Tuning a minibinder against a Pseudovibrio response regulatory domain

A loop proline, with an arginine and a lysine just before it and a leucine and two glutamates just after, was the landmark of this site on the target, a response regulatory domain-containing protein from Pseudovibrio. The complexes described here were modeled, and every binding outcome is a prediction from them, with nothing measured.

Target: MIYVIEDDPSVRDAICCLFEELGLRTKTYIDGESFLEGVSPKQSDIVFVDLALPGMNGIDLIRRLSAVTYPPQIVAMTGLPRRDLDQIFPAGNKPCIVRKPLEEKSLLQFVPA

Starting binder, 64 residues: MSRSERLMALYRGSVKYALESPDSEVLERQLDFLRRRIAKESDPEFRAELEEMYAEVARRLASQ

Structure prediction before any mutation:
């Protein structure tokens, strides 16, 4: 399963449709709270998280998802400058990162063919 | 909605976040992407949409 946590409805729809066109089952959530209430992701799952979420911020969501024995693959989507990312995610606990601008090939590099 | 229309929505979402950034590196990264994407776009309506995004980001960068 692919999960996408993104609050912008146009961006969320665009990403969802991109993956579904490739036959990849996708579910979307508008915030971290609704995701955590509805989902316990499995190790085989992939979770795309926008860092700039309302409510629970995406950094805290990623930390919670990573704190289990068999976490899913986590991909952070972010508009932050490169310098800030090294401060947020120190070596040894860094998720996969896609820097904005978001484009098709950047998102597709993390999903199976 | 076509694939190209969905890609434009994706790009506009990224522009929205870039316009809110105080960091010129973020704005410059966005302009570089839009310039390259405009060079590849053959559809005049989509090219015009991309050029509007470019102008918007360029104006924001110039105002800093």
């Amino acid at each position: 399963m692919i999960y996408v946590i993104e609050d912008d409805p146009s961006v969320r729809d665009a990403i969802c449709c991109l993956f579904e066109e490739l036959g990849l089952r996708t579910k979307t959530y508008i915030d971290g709270e609704s995701f955590l209430e509805g989902v316990s992701p499995k190790q085989s799952d992939i979770v795309f998280v926008d860092l700039a979420l309302p409510g629970m911020n995406g950094i805290d969501l990623i930390r919670r998802l990573s704190a289990v024995t068999y976490p899913p693959q986590i991909v952070a989507m972010t508009g932050l400058p490169r310098r800030d990312l090294d401060q947020i995610f120190p070596a040894g606990n860094k998720p996969c990162i896609v820097r904005k601008p978001l484009e098709e090939k950047s998102l597709l590099q993390f999903v199976p063919a | 909605m076509s694939r190209s229309e969905r890609l434009m929505a994706l790009y506009r979402g990224s522009v929205k976040y870039a316009l809110e950034s105080p960091d010129s590196e973020v704005l410059e990264r966005q302009l570089d992407f839009l310039r390259r994407r405009i060079a590849k776009e053959s559809d005049p309506e989509f090219r015009a949409e991309l050029e509007e995004m470019y102008a918007e980001v360029a104006r924001r960068l110039a105002s800093q």

That proline was target P101. Binder residues S14, R29, Q30 and F33 gathered around it, while binder R6 and L10 reached the target helix bearing A14, I15 and E21. Below, residues are the binder's unless marked as the target's.

In round 1, binding probably deteriorated for the L10->E + R29->V + F33->L variant. L10 had rested against target I15, L102 and E103. The binder now docked differently, with E10 salt-bridged to target K100 but near the like-charged target D50, and V29 and L33 displaced from target P101 to target Q87. No one substitution could be blamed, and the starting design stayed.

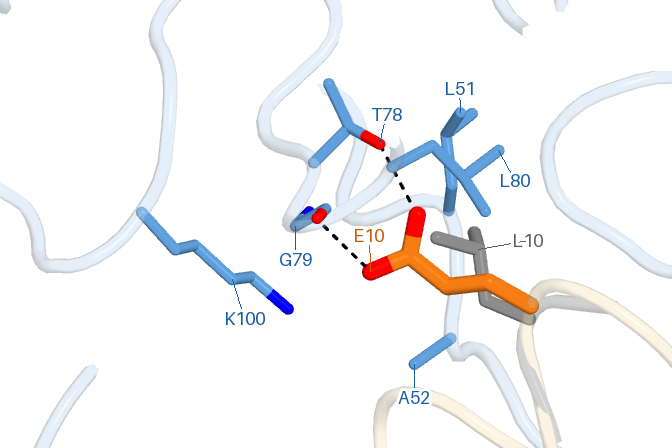
L10->E with the old binder laid onto the new pose, showing the old side chain in gray, the new in orange, and target L51, A52, T78, G79, L80 and K100 in blue. Each close-up shows one of several predicted models, with close polar atoms joined by dashes; the text follows the consensus of the predictions, so the two can differ.

Following R59->E in round 2, the binder was predicted to hold on about as tightly as before. Neither side chain at this helix 3 position made steady contact with the target, and the change was not kept.

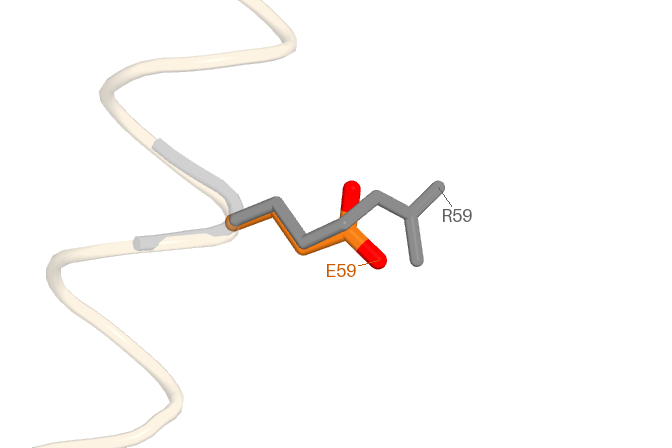
R59->E, with no target residue close enough to draw.

In round 3, Y11->L + S14->R + F33->I was expected to weaken binding greatly, and was dropped. Y11 and F33 had touched target E103, and S14 had hydrogen-bonded to the backbone of target L102. Arginine may have been too large for the serine's place, but the variant could not be positioned reliably, so the cause stayed open.

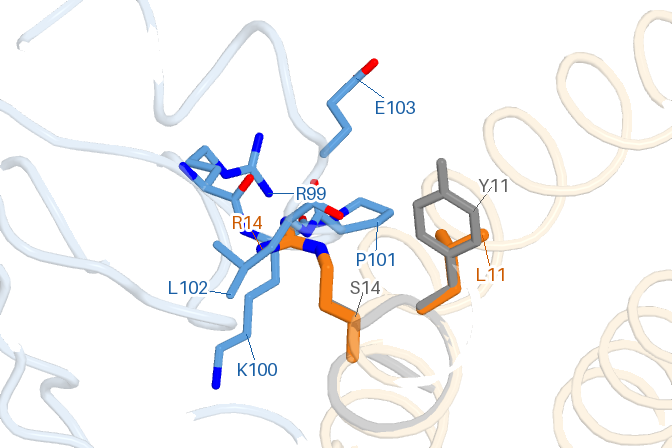
S14->R and Y11->L laid onto the earlier pose, with target R99 through E103.

The note on round 4, L10->M + E25->L + R29->E, read: probably neutral for binding. M10 retained only target L102, and L25 exchanged a salt bridge to target R99 for contact with target P81. E29 took over that bridge, replacing a like-charge pairing but giving up a hydrogen bond to the backbone of target K100. Gains and losses may have canceled, and none of the three was kept.

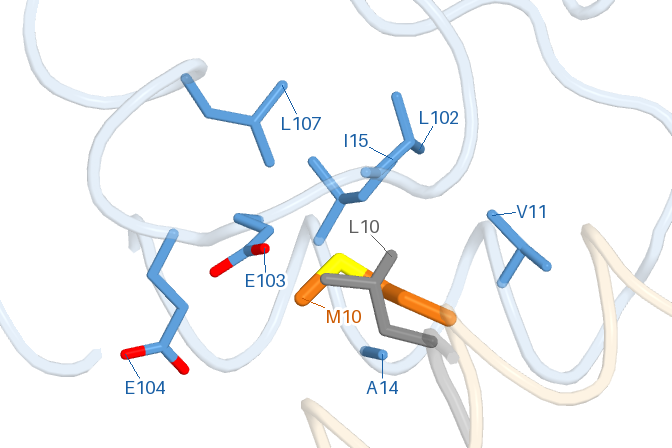
L10->M among target V11, A14, I15, L102, E103, E104 and L107.

On a quick look at round 5, V26->E seemed to help predicted binding. Valine, on helix 2, had touched only target P81. Glutamate kept that contact, reached target L80 and paired with target R99 in place of E25, while R6 gained a salt bridge to target E104. Position 26 was plausibly a better place from which to meet the target's positive charge. This became the best design so far.

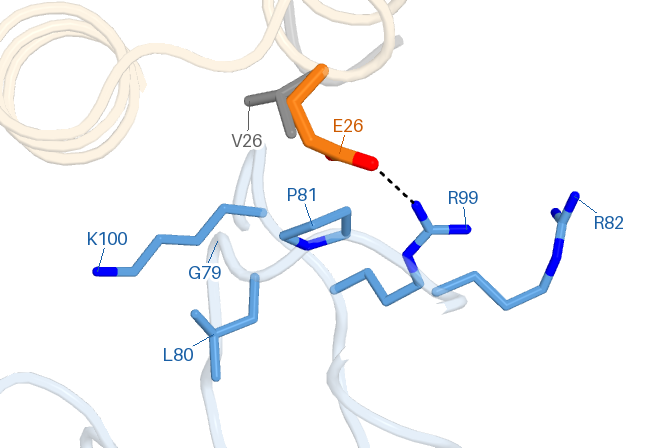
V26->E beside target L80, P81, R82 and R99.

Introducing G13->V in round 6 sharply decreased predicted affinity, so glycine stayed. In helix 1, G13 had just grazed target D8 and V11. No dependable pose emerged for the variant, but a branched side chain probably lacked room there.

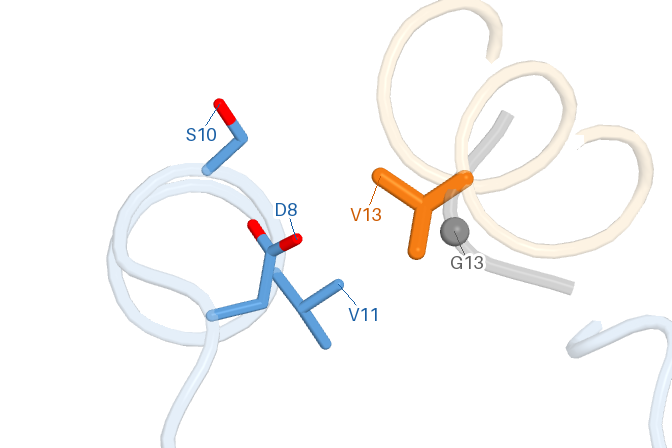
G13->V near target D8, S10 and V11.

For round 7's R6->W variant, binding probably deteriorated a great deal. Tryptophan still lay against target A14, C17 and L18, but lost the salt bridges to target E21 and E104. Arginine likely suited this spot because its stem covered the nonpolar patch while its tip reached the acids. R6 was retained.

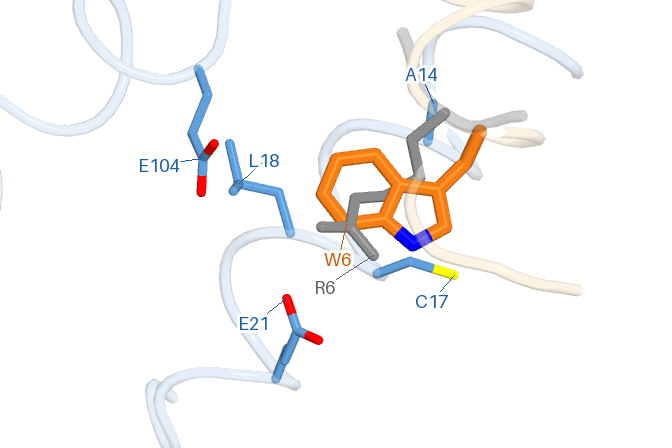
R6->W with target A14, C17, L18, E21 and E104.

Following R6->N + A9->S + L10->R in round 8, the binder was predicted to bind far less tightly, and the set was discarded. There was no trustworthy pose to inspect. Asparagine could not supply R6's charge, serine added polarity beside target S10, and arginine put a charge where leucine had met target A14, I15 and L102. Any of these might have contributed.

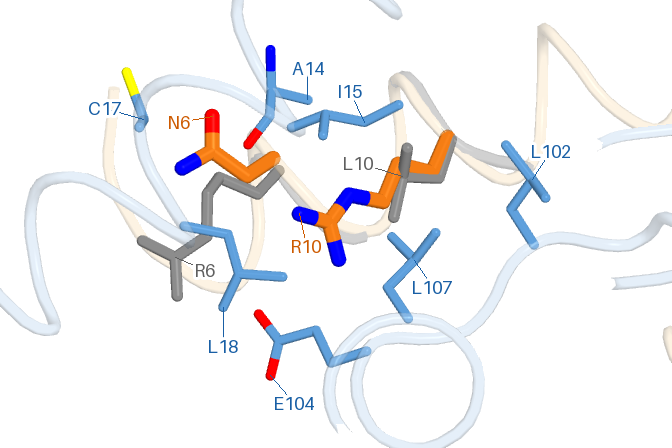
L10->R and R6->N laid onto the earlier pose, with target A14, I15, C17, L18, L102 and E104.

In round 9, Q30->M was expected to improve binding. Both side chains leaned on target P101 from helix 2, so the contacts alone did not explain the gain. Nonpolar methionine may simply have suited the proline ring better than an amide did. It joined E26 in the best design so far.

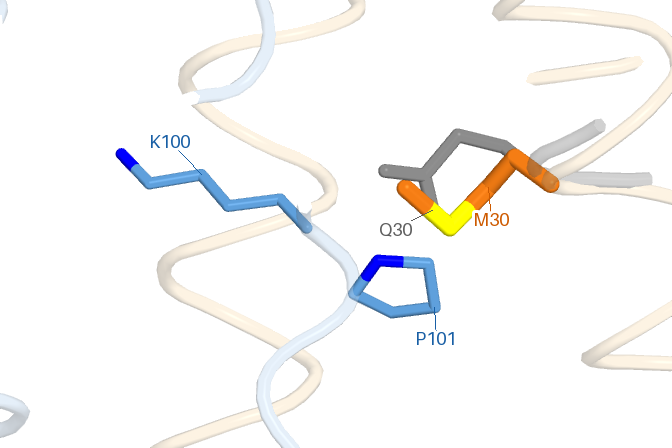
Q30->M beside target K100 and P101.

Round 10's R6->K + A9->G + S14->I went down as probably a much worse binder, and was rejected. With no convincing pose, the reasons were guesses. Lysine might not have spanned target E21 and E104, glycine could have loosened helix 1, and isoleucine had no hydroxyl to offer the backbone of target L102.

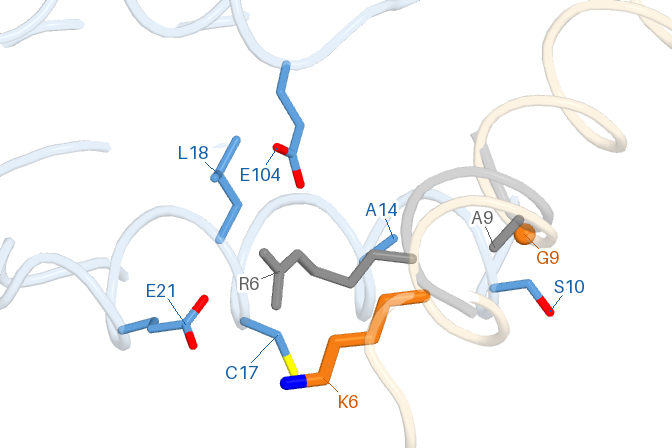
R6->K and A9->G laid onto the earlier pose, with target S10, A14, C17, L18, E21 and E104.

At a glance, R29->K in round 11 seemed to hurt predicted binding badly. Arginine had lain along target R99, despite their like charges, and hydrogen-bonded to the backbone of target K100. Lysine made no steady contact, and D23 lost its hold on target P81 and R83. Since E29 had been tolerated within round 4's set while pairing with target R99, the position perhaps needed some grip on this stretch more than a positive charge. R29 stayed.

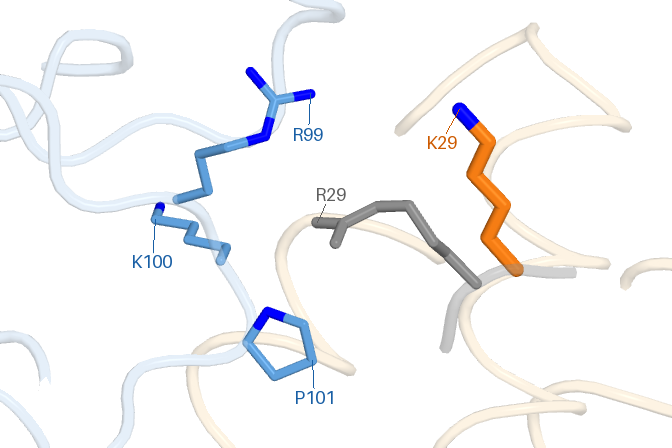
R29->K with target R99, K100 and P101.

Introducing L7->F + A9->F + F33->Y in round 12 greatly decreased computed affinity. L7 had contacted target E104, A9 target S10, and F33 target P101 and E103. All three grew, so crowding was plausible, particularly at the small A9, but the variant had no reliable placement to confirm it. The set was dropped.

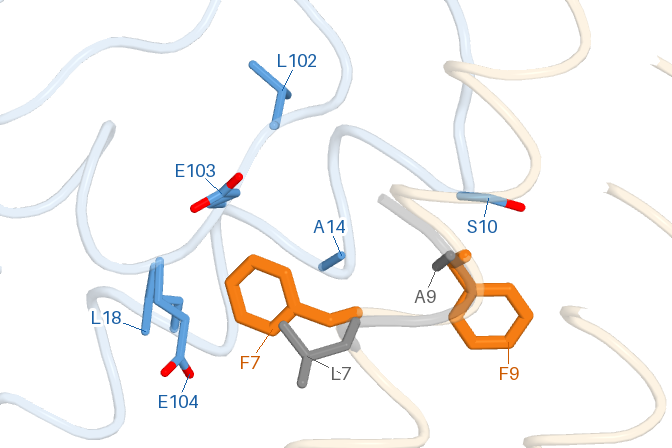
L7->F and A9->F near target S10, A14, L18 and L102 through E104.

For the R37->K variant in round 13, binding probably remained about the same. Arginine, on helix 2, had no steady target partner, whereas lysine formed a salt bridge with target E103. An exposed ion pair often gains little over contact with water, which may have applied here. The best design so far was unchanged.

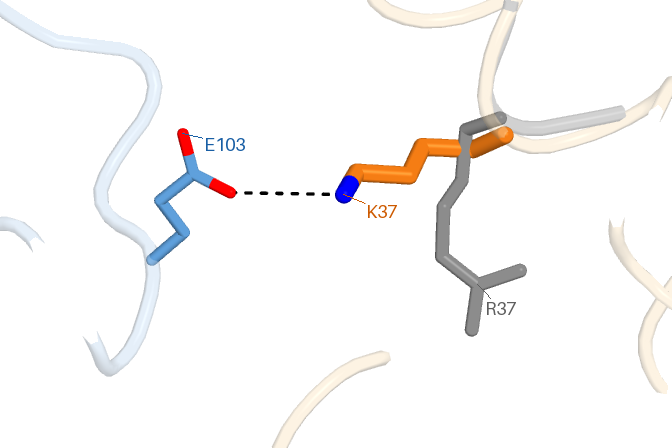
R37->K beside target E103.

Following Y17->A in round 14, the binder was predicted to bind less tightly. The tyrosine had stretched from helix 1 to target A52 and G79, while alanine only brushed target K100. The ring probably filled space against these loops, and it was kept.

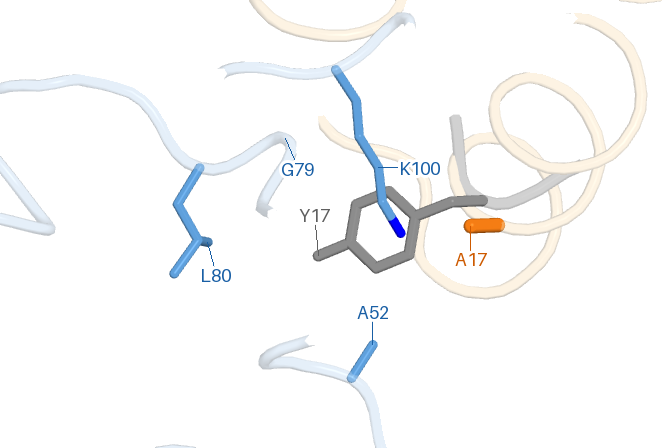
Y17->A with target A52, G79, L80 and K100.

In round 15, F33->R was expected to weaken binding severely. Arginine still touched target P101 but lost target E103, forming no salt bridge despite the opposite charge. L7 also lost target E104, and Y17 lost target G79. A flat nonpolar ring seemed the better partner for the proline, so F33 remained.

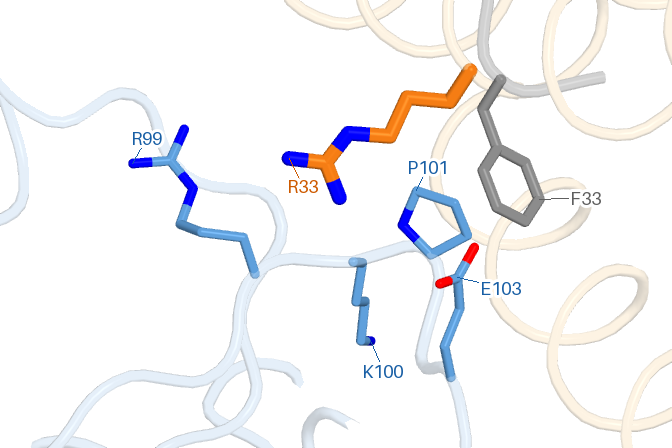
F33->R with target R99, K100, P101 and E103.

The verdict on round 16, L7->K + R36->E + R37->K, was probably a better binder. K7 touched target E104 as leucine had, neither residue at 36 held the target, and K37 paired with target E103. L10 added contacts with target E103 and E104, and Y17 regained target K100. Because R37->K alone had been neutral, the gain presumably involved the other substitutions or the combination, perhaps through K7's positive charge near the acids. All three were kept.

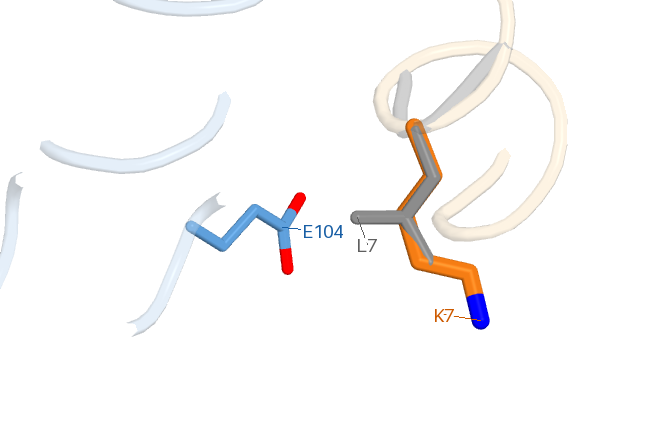
L7->K beside target E104.

That made the overall best design V26->E + Q30->M + L7->K + R36->E + R37->K, predicted to bind far better than the start and with a confidently modeled interface.

Final binder: MSRSERKMALYRGSVKYALESPDSEELERMLDFLREKIAKESDPEFRAELEEMYAEVARRLASQ

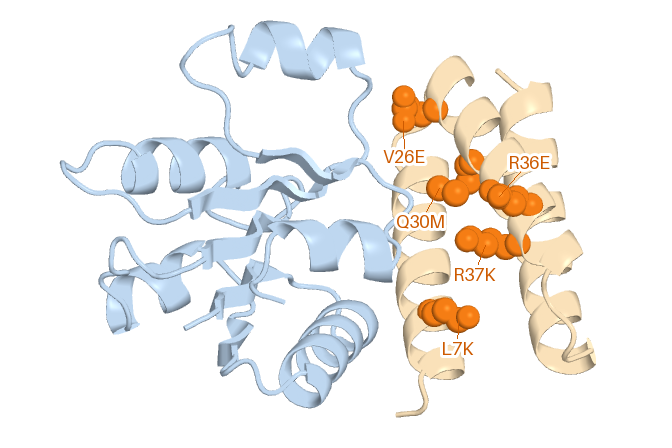
The whole final complex, with the target pale blue, the binder pale orange and the side chains that differ from the start as orange spheres.

For this target, the predictions favored nonpolar cover for target P101 from M30 and an aromatic F33, with Y17's large ring against the neighboring loops. Around that center they favored matched charges: arginine at 6 for target E21 and E104, and glutamate at 26 for target R99. Position 29 did best with a side chain that engaged target R99 or the backbone of target K100. Lysines at 7 and 37 were favored only as a set with E36.

A hydrophobic residue at 10, a small one at 9 and a hydrogen-bonding serine at 14 also looked worth keeping, though they were changed only in groups. The predictions argued against bulk at G13, trimming Y17, removing the charge at 6, placing arginine at 33, and assuming that lysine could stand in for R29.